Nanobody variants against Darcynin 1

The starting design is a 116-residue nanobody (VHH) directed at Darcynin 1 from Cytophagales. Its placement on the target is uncertain, so none of its residues can be assigned a dependable contact. All structures here are predicted, and the effect of each substitution is inferred from a computed interface score rather than measured.

Target sequence: MYTIFVLYQALPAWLSLSRSQREAFFDRKTTPLFARFEQEVQVRLFDAEAFHARFSDVMMISCNDLNQYYVFMEALRDTELFSKPYIEVKEVIVTRENGFKPFGKVGG

Starting nanobody: QLQLVESGGGLVQAGGSMRLSCAASGSVFYFAVGWHRQAPGKQRELVAAIRYFSTKYDDSVKGRFTISRDNTKNTVYLQMNSLKVEDTAVYYCARSVTYTSDDAHWGQGTQVTVSS

In silico complex, binder last:
């Protein structure tokens, strides 16, 4: 299983939105995409601003097939997150979950 | 696709308490997830819903019912206290993009019966 960490900075256009405006954007754009792809990818969002100076947030994407990640990200790139833009991607870290376990450790 | 399984219903005396659970096969945080109920001969009505960090309650259950969720188990709960006979209904779990969207997925429902 792959876990992709997308490290990004929230931009002034996003930061100027109220809480209700941000929720409306999720309702209209991002939540439908999460629903559309939920059999292929799982997405978690994390606030990082209190811990890091270079990026404000992390999007963690779990999938079994990088093609699923690719299609999901293409759909996400078609939103105002990238076109307005609301965010700037600082780094993408692709990992294989449990790829670091020592040989001979199996299960849980 | 998405499956919602309600549990926890049954028979309870008025004034008693009961907790309903809704186990989802997908995420519950980024969606509007809630409980609706339908009493015999009545239309299905919203009881409580949770989305992000906001909660919403029907006036008839405020102060008596509490909605909560566990995102790690993809489960939403309805704690029902001070139950009344008028709370008797089939309770349905639903998930949708927004509170008002027509894309709701529904569970099968669980019967709650409050006896006097």
């Amino acid at each position: 299983m792959y876990t992709i960490f997308v490290l990004y900075q929230a931009l002034p256009a996003w930061l100027s939105l109220s809480r209700s405006q941000r929720e409306a954007f999720f309702d209209r754009k991002t939540t439908p995409l999460f629903a559309r792809f939920e059999q292929e990818v799982q997405v978690r969002l994390f606030d990082a601003e209190a811990f890091h100076a270079r990026f404000s947030d992390v999007m963690m994407i779990s999938c079994n097939d990088l093609n699923q990640y690719y299609v999901f990200m293409e759909a996400l790139r078609d939103t105002e997150l990238f076109s307005k833009p609301y965010i700037e991607v600082k780094e993408v870290i692709v990992t294989r979950e449990n790829g670091f376990k020592p040989f001979g450790k199996v299960g849980g | 696709q998405l499956q919602l399984v309600e549990s926890g219903g049954g028979l309870v005396q008025a004034g008693g308490s009961m907790r309903l659970s809704c186990a989802a096969s997908g995420s519950v945080f980024y969606f509007a997830v809630g409980w609706h109920r339908q009493a015999p001969g009545k239309q299905r009505e919203l009881v409580a819903a949770i989305r992000y960090f906001s909660t919403k309650y029907d006036d008839s259950v405020k102060g008596r019912f509490t909605i909560s969720r566990d995102n790690t188990k993809n489960t939403v709960y309805l704690q029902m206290n001070s139950l009344k006979v008028e709370d008797t209904a089939v309770y349905y779990c639903a998930r949708s993009v927004t509170y008002t969207s027509d894309d709701a997925h529904w569970g099968q429902g669980t019967q709650v019966t409050v006896s006097s």

Numbering is sequential along each chain and follows no antibody scheme. Substitutions are always in the binder, and each round builds on, and is compared with, the best design so far, called the template.

Round 1 combines Y30R in CDR1 with S54Q in CDR2, replacing two residues with no known partners. The variant is inferior by the score. Its placement remains uncertain, and the effect of the added charge cannot be separated from that of the longer polar side chain.

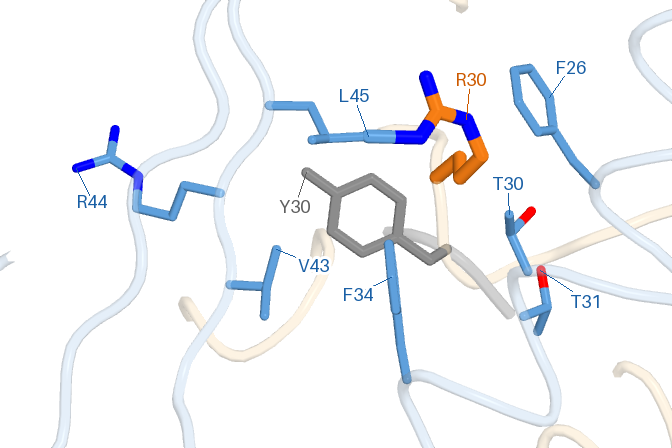
Y30R, with the old side chain in gray, the new one in orange and target residues, including Phe34, Val43 and Leu45, in blue. In every panel, a dashed line is a polar contact in that particular model; a bond that most other predictions lack is treated as absent in the text.

Round 2 tries F31M in CDR1, exchanging an aromatic ring with no assigned contact for a flexible hydrophobic chain. By the score, this is inferior to the template. No reliable pose emerges to explain why.

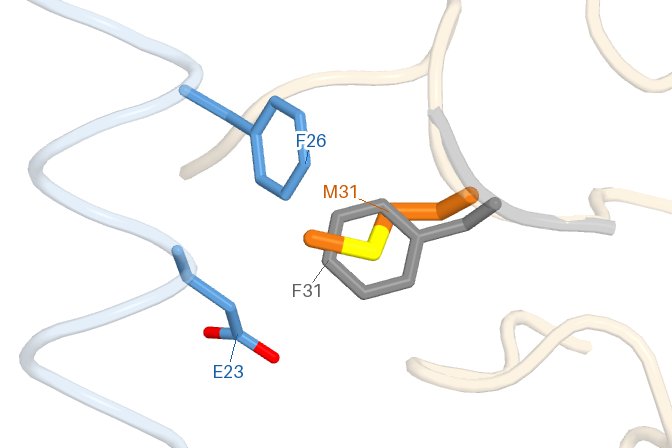
F31M near target Glu23 and Phe26, with the old binder laid onto the new pose.

In round 3, R51Q removes a positive charge of unknown role from CDR2 while keeping a fairly long polar side chain. The result is inferior by the score. The binder still has no settled position, so neutralizing this residue is not sufficient in itself.

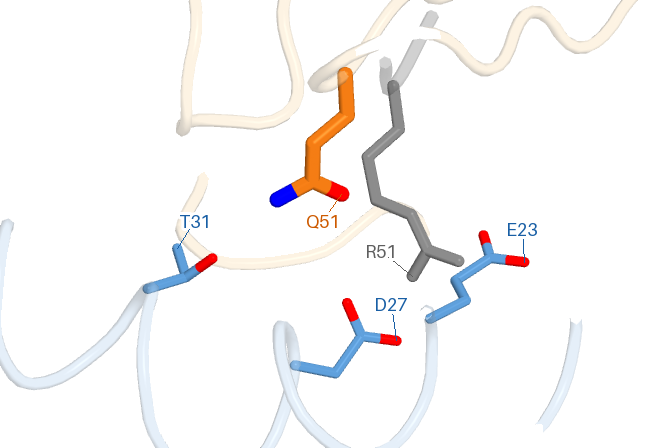
R51Q with target Glu23, Asp27 and Thr31.

Round 4 makes R95Y, putting an aromatic ring in place of a CDR3 arginine that has no identified partner. The score ranks it as inferior, and binder Tyr95 cannot be placed reliably against the target either.

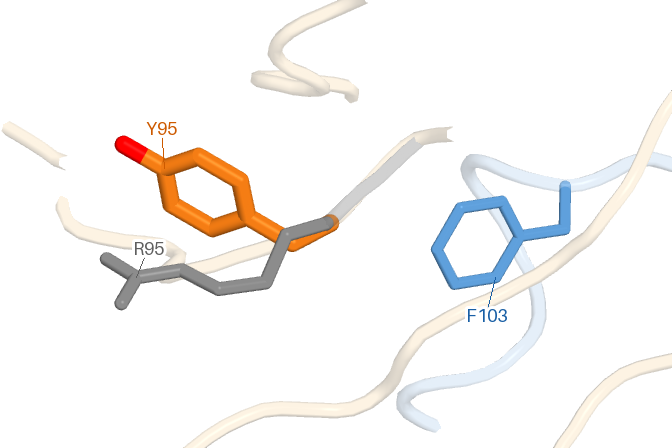
R95Y near target Phe103, with the old binder superposed on the new pose.

Round 5 introduces V97P at another CDR3 position with undefined contacts. This too is inferior by the score. Proline restricts the backbone and removes an amide hydrogen, which may not suit the loop, but there is no trustworthy pose to check that against.

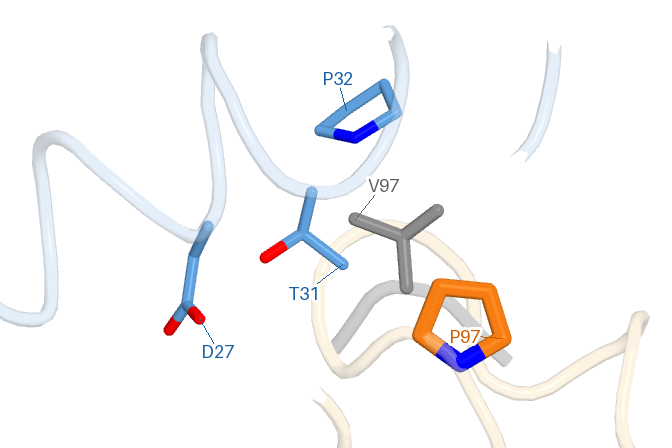
V97P with target Asp27, Thr31 and Pro32.

Round 6 replaces two adjacent CDR1 aromatics, neither with an established contact, through Y30K and F31L. The pair is inferior by the score. Docking stays unresolved, and the loss cannot be assigned to either substitution.

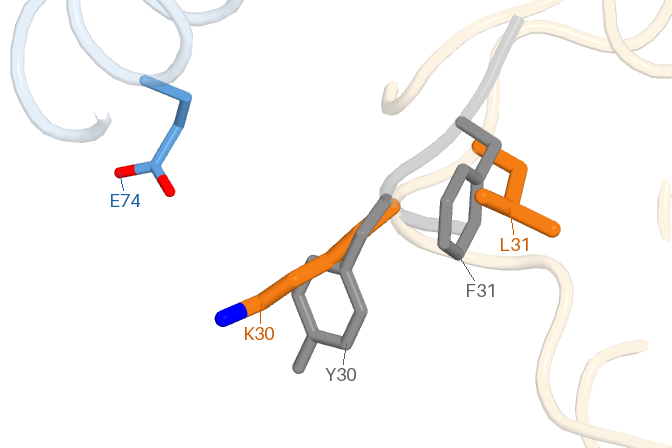
Y30K and F31L near target Glu74, with the old binder laid onto the new pose.

In round 7, Y30T swaps the same unplaced tyrosine for a small, branched residue that retains a hydroxyl. Threonine proves inferior by the score, with no dependable contacts to suggest a cause.

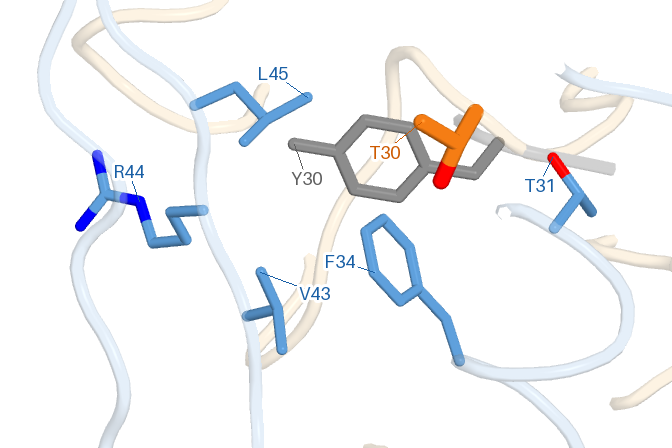
Y30T with target Thr31, Phe34, Val43, Arg44 and Leu45.

Round 8 pairs R51H with R95N, removing two arginines whose partners are undetermined. The score puts the variant in an inferior position to the template. Lowering the positive charge of the loops in this way leaves the pose in doubt.

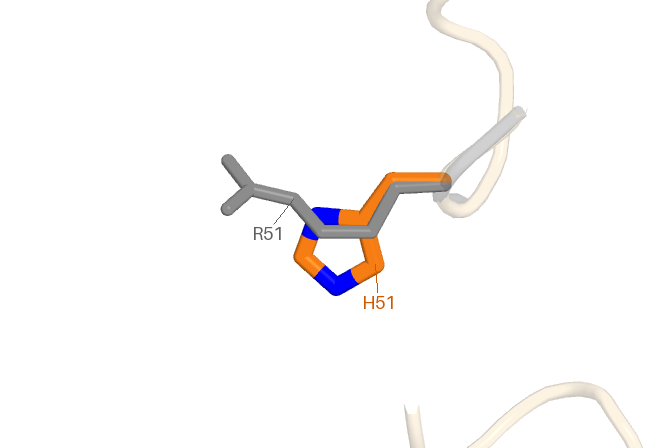
R51H with the old binder laid onto the new pose and no target residue close enough to draw.

Round 9 takes Y30R alone, again without a known contact for the tyrosine. It is inferior by the score and yields no clear pose. Arginine here is therefore unfavorable in the starting design even without the S54Q of round 1.

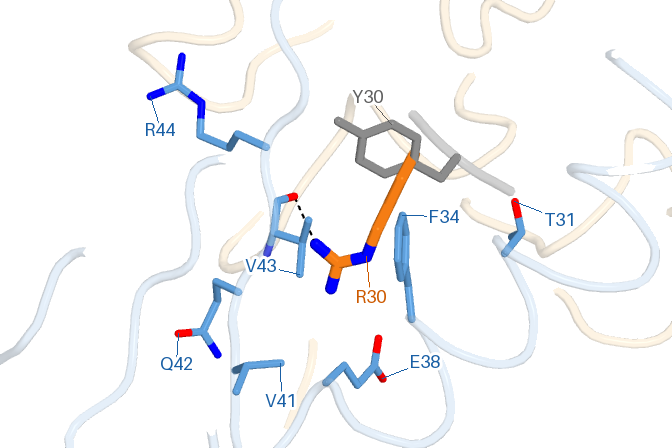
Y30R among target residues including Phe34, Glu38, Val43 and Arg44.

Round 10 tests F31N, trading the unplaced CDR1 ring for a small polar amide. The outcome is inferior by the score. Neither methionine nor asparagine stands in for phenylalanine, which hints that the ring matters, although the uncertain pose cannot show how.

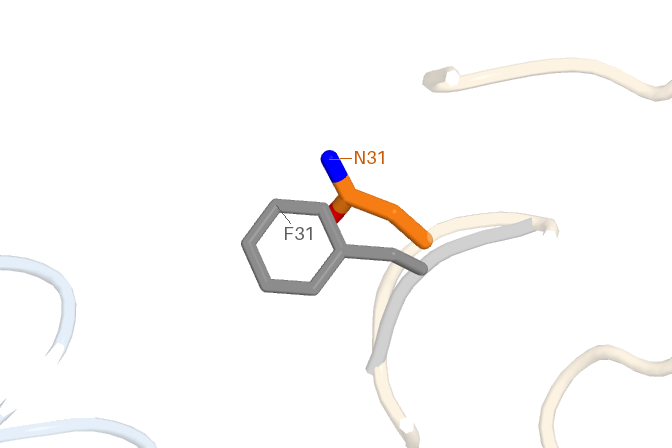
F31N with the old binder superposed on the new pose and no target residue within drawing range.

Round 11 makes Y52F, deleting the hydroxyl from a CDR2 tyrosine with no defined partner. The two designs are about level by the score, and the starting design remains the template. The hydroxyl seems to matter little while the binder lacks a settled position.

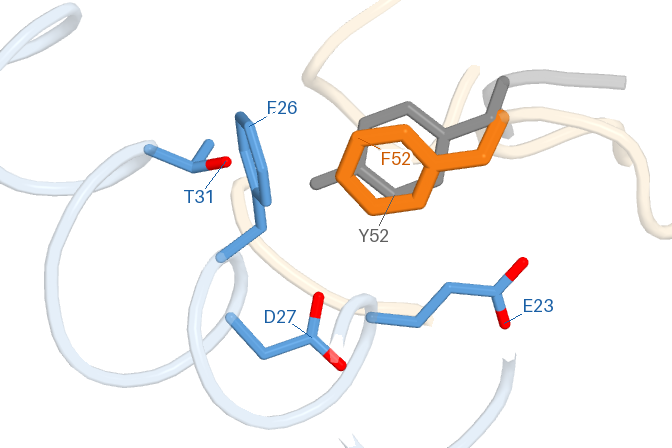
Y52F with target Glu23, Phe26, Asp27 and Thr31.

Round 12 combines G26A in CDR1 with R51N in CDR2, where neither old residue has an assignable contact. The variant is far superior by the score and becomes the template. It has a well-defined pose, in which binder Asn51 hydrogen-bonds to Glu23 on a target helix and binder Ala26 only grazes Gln42 on a target strand.

A short amide may fit beside target Glu23 where arginine, despite its complementary charge, is too long. That would agree with the result for the longer glutamine in round 3, while the histidine of round 8 came with a second change and says less. Alanine could also help by making CDR1 less flexible. Neither substitution is tested alone, so the gain belongs to the pair.

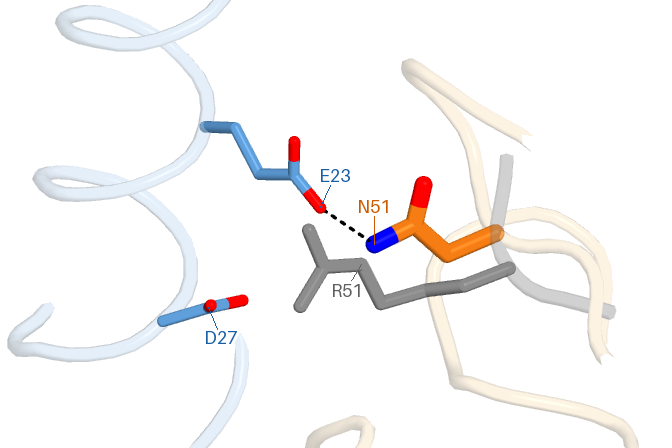
R51N with target Glu23 and Asp27.

Round 13 makes T98R in CDR3, where the threonine rests against Asp27 on a target helix. By the score the variant is far inferior. The defined pose is lost, even though arginine could in principle pair with aspartate. The likely reading is that this spot has room for a compact side chain and cannot easily take a long one.

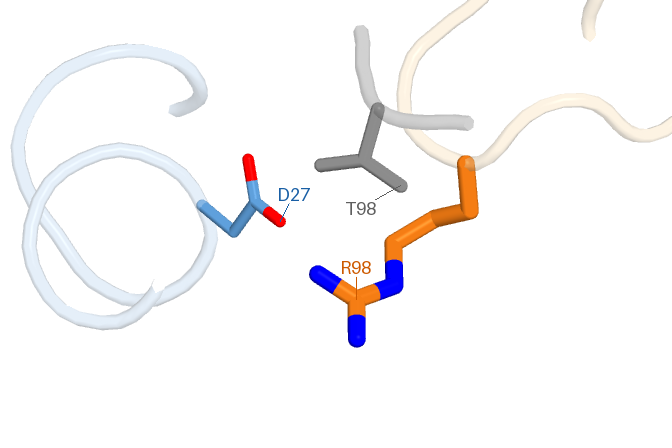
T98R beside target Asp27, with the variant laid onto the template's pose.

In round 14, F31Y adds a hydroxyl to the binder ring that lies against target Thr31, Phe34 and Ala35. The result is far inferior by the score, and the binder can no longer be placed reliably. This helical patch is largely nonpolar, so the hydroxyl may clash or become buried without a partner.

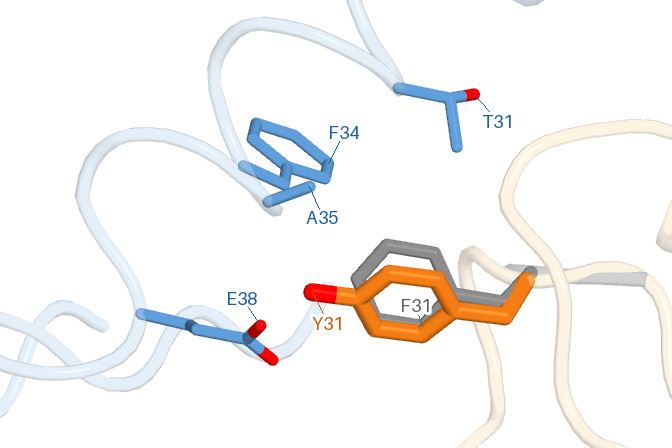
F31Y with target Thr31, Phe34, Ala35 and Glu38, the variant superposed on the template's pose.

Round 15 introduces S54E at a CDR2 serine that hydrogen-bonds to target Glu23. Glutamate is far inferior by the score. The pose again becomes uncertain, plausibly because a small hydrogen-bond donor gives way to a larger, negative side chain next to a target carboxylate.

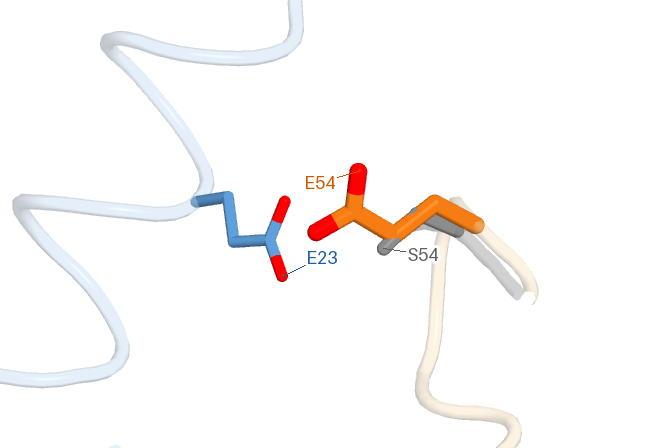
S54E beside target Glu23, with the variant laid onto the template's pose.

Round 16 tries Y30L. In the template, binder Tyr30 sits against target Phe34 and Val43 and hydrogen-bonds to the Val43 backbone. Leucine is superior by the score and is carried forward. It gives up the hydrogen bond, keeps both nonpolar contacts and also reaches target Leu45. Elsewhere, binder Tyr52 now meets target Leu45, and binder Val97 meets target Ala35.

Leucine probably fits this hydrophobic patch between helix and strand more closely, letting the other loops settle against the target. The earlier results with arginine, lysine and threonine are consistent with a nonpolar preference, though they come from a template without a defined pose, and lysine is never tried alone.

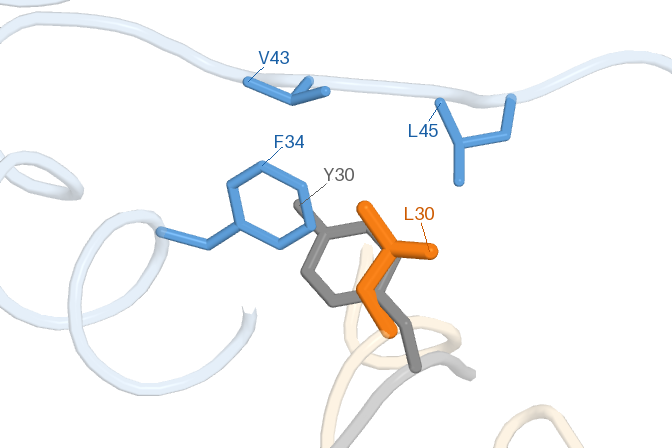
Y30L with target Phe34, Val43 and Leu45.

Round 17 makes F29E in CDR1, where the phenylalanine has no persistent contact with the target. The score ranks the variant as superior, and it becomes the template. Binder Glu29 lies along target Arg44, forms a salt bridge with it and hydrogen-bonds to the backbone of target Leu45. The gain likely comes from turning an idle hydrophobic group into one that matches both the charge and the available backbone of this strand.

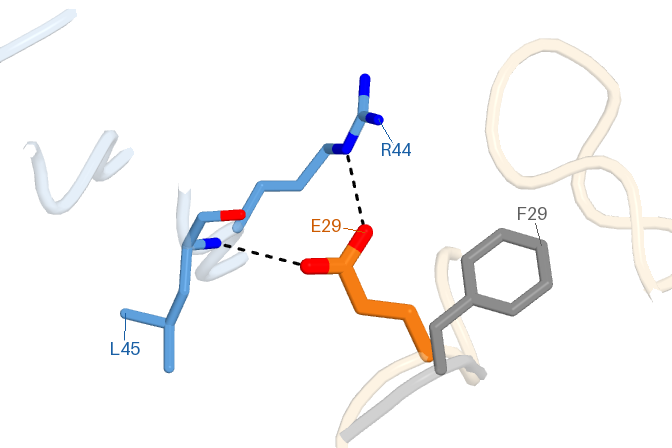
F29E with target Arg44 and Leu45.

Round 18 combines E29F with F53W. Binder Glu29 holds the strand contacts just described, while Phe53 in CDR2 lies against target Arg22, Glu23 and Phe26 and makes a backbone hydrogen bond to target Arg19. The combination is inferior by the score, so the template stands. Binder Trp53 keeps those contacts and adds packing against target Trp14 and Arg19, but the restored Phe29 again finds no steady partner. Undoing round 17 could account for the loss, and the effect of tryptophan alone remains unknown.

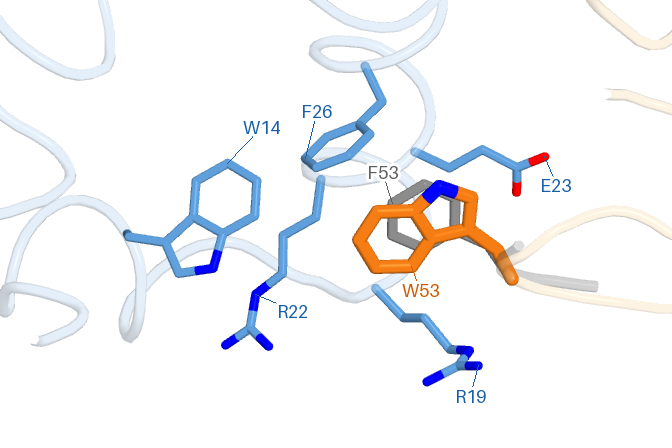
F53W with target Trp14, Arg19, Arg22, Glu23 and Phe26.

The best design of the series is the round 17 template, carrying G26A, F29E, Y30L and R51N. It is far superior to the start by the score, and its interface is predicted with confidence.

Final nanobody: QLQLVESGGGLVQAGGSMRLSCAASASVELFAVGWHRQAPGKQRELVAAINYFSTKYDDSVKGRFTISRDNTKNTVYLQMNSLKVEDTAVYYCARSVTYTSDDAHWGQGTQVTVSS

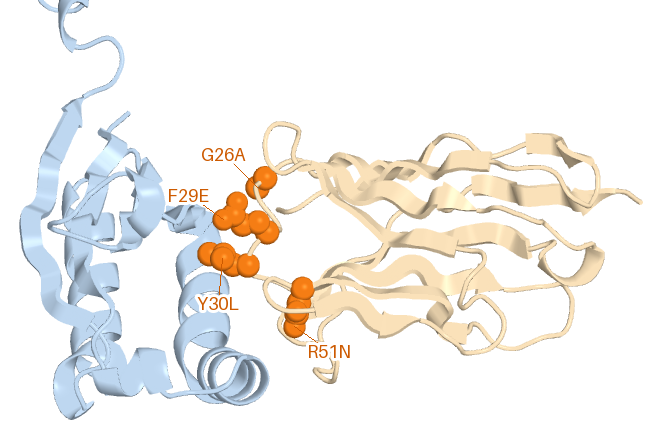
The whole final complex, with the target in pale blue, the binder in pale orange and the side chains that differ from the start as orange spheres.

The predictions favor a binder that covers the target's helical face and the neighboring strand with a hydrophobic center and matched polar edges. At the center, binder position 30 suits an aliphatic leucine against target Phe34, Val43 and Leu45, and position 31 suits an unsubstituted phenyl ring against target Thr31, Phe34 and Ala35. Binder Tyr52 and Val97 extend this packing, and binder Phe53 covers target Arg22, Glu23 and Phe26.

Along the strand, the predictions favor an acidic residue at binder position 29 facing target Arg44, alongside a backbone hydrogen bond from binder Ser27 to target Gln42. On the helical side, binder Arg95 forms a salt bridge with target Glu38. Near target Glu23 and Asp27, the preference is for small, neutral polar binder residues: Asn51, favored together with Ala26, as well as Thr98 and Ser54, although the serine's hydrogen bond is not among the final contacts.

The changes to avoid, by these predictions, are charged or small polar residues at binder position 30, loss or hydroxylation of the ring at 31, an acid at 54, and arginine at 51 or 98, where a complementary charge appears to count for less than a side chain that fits.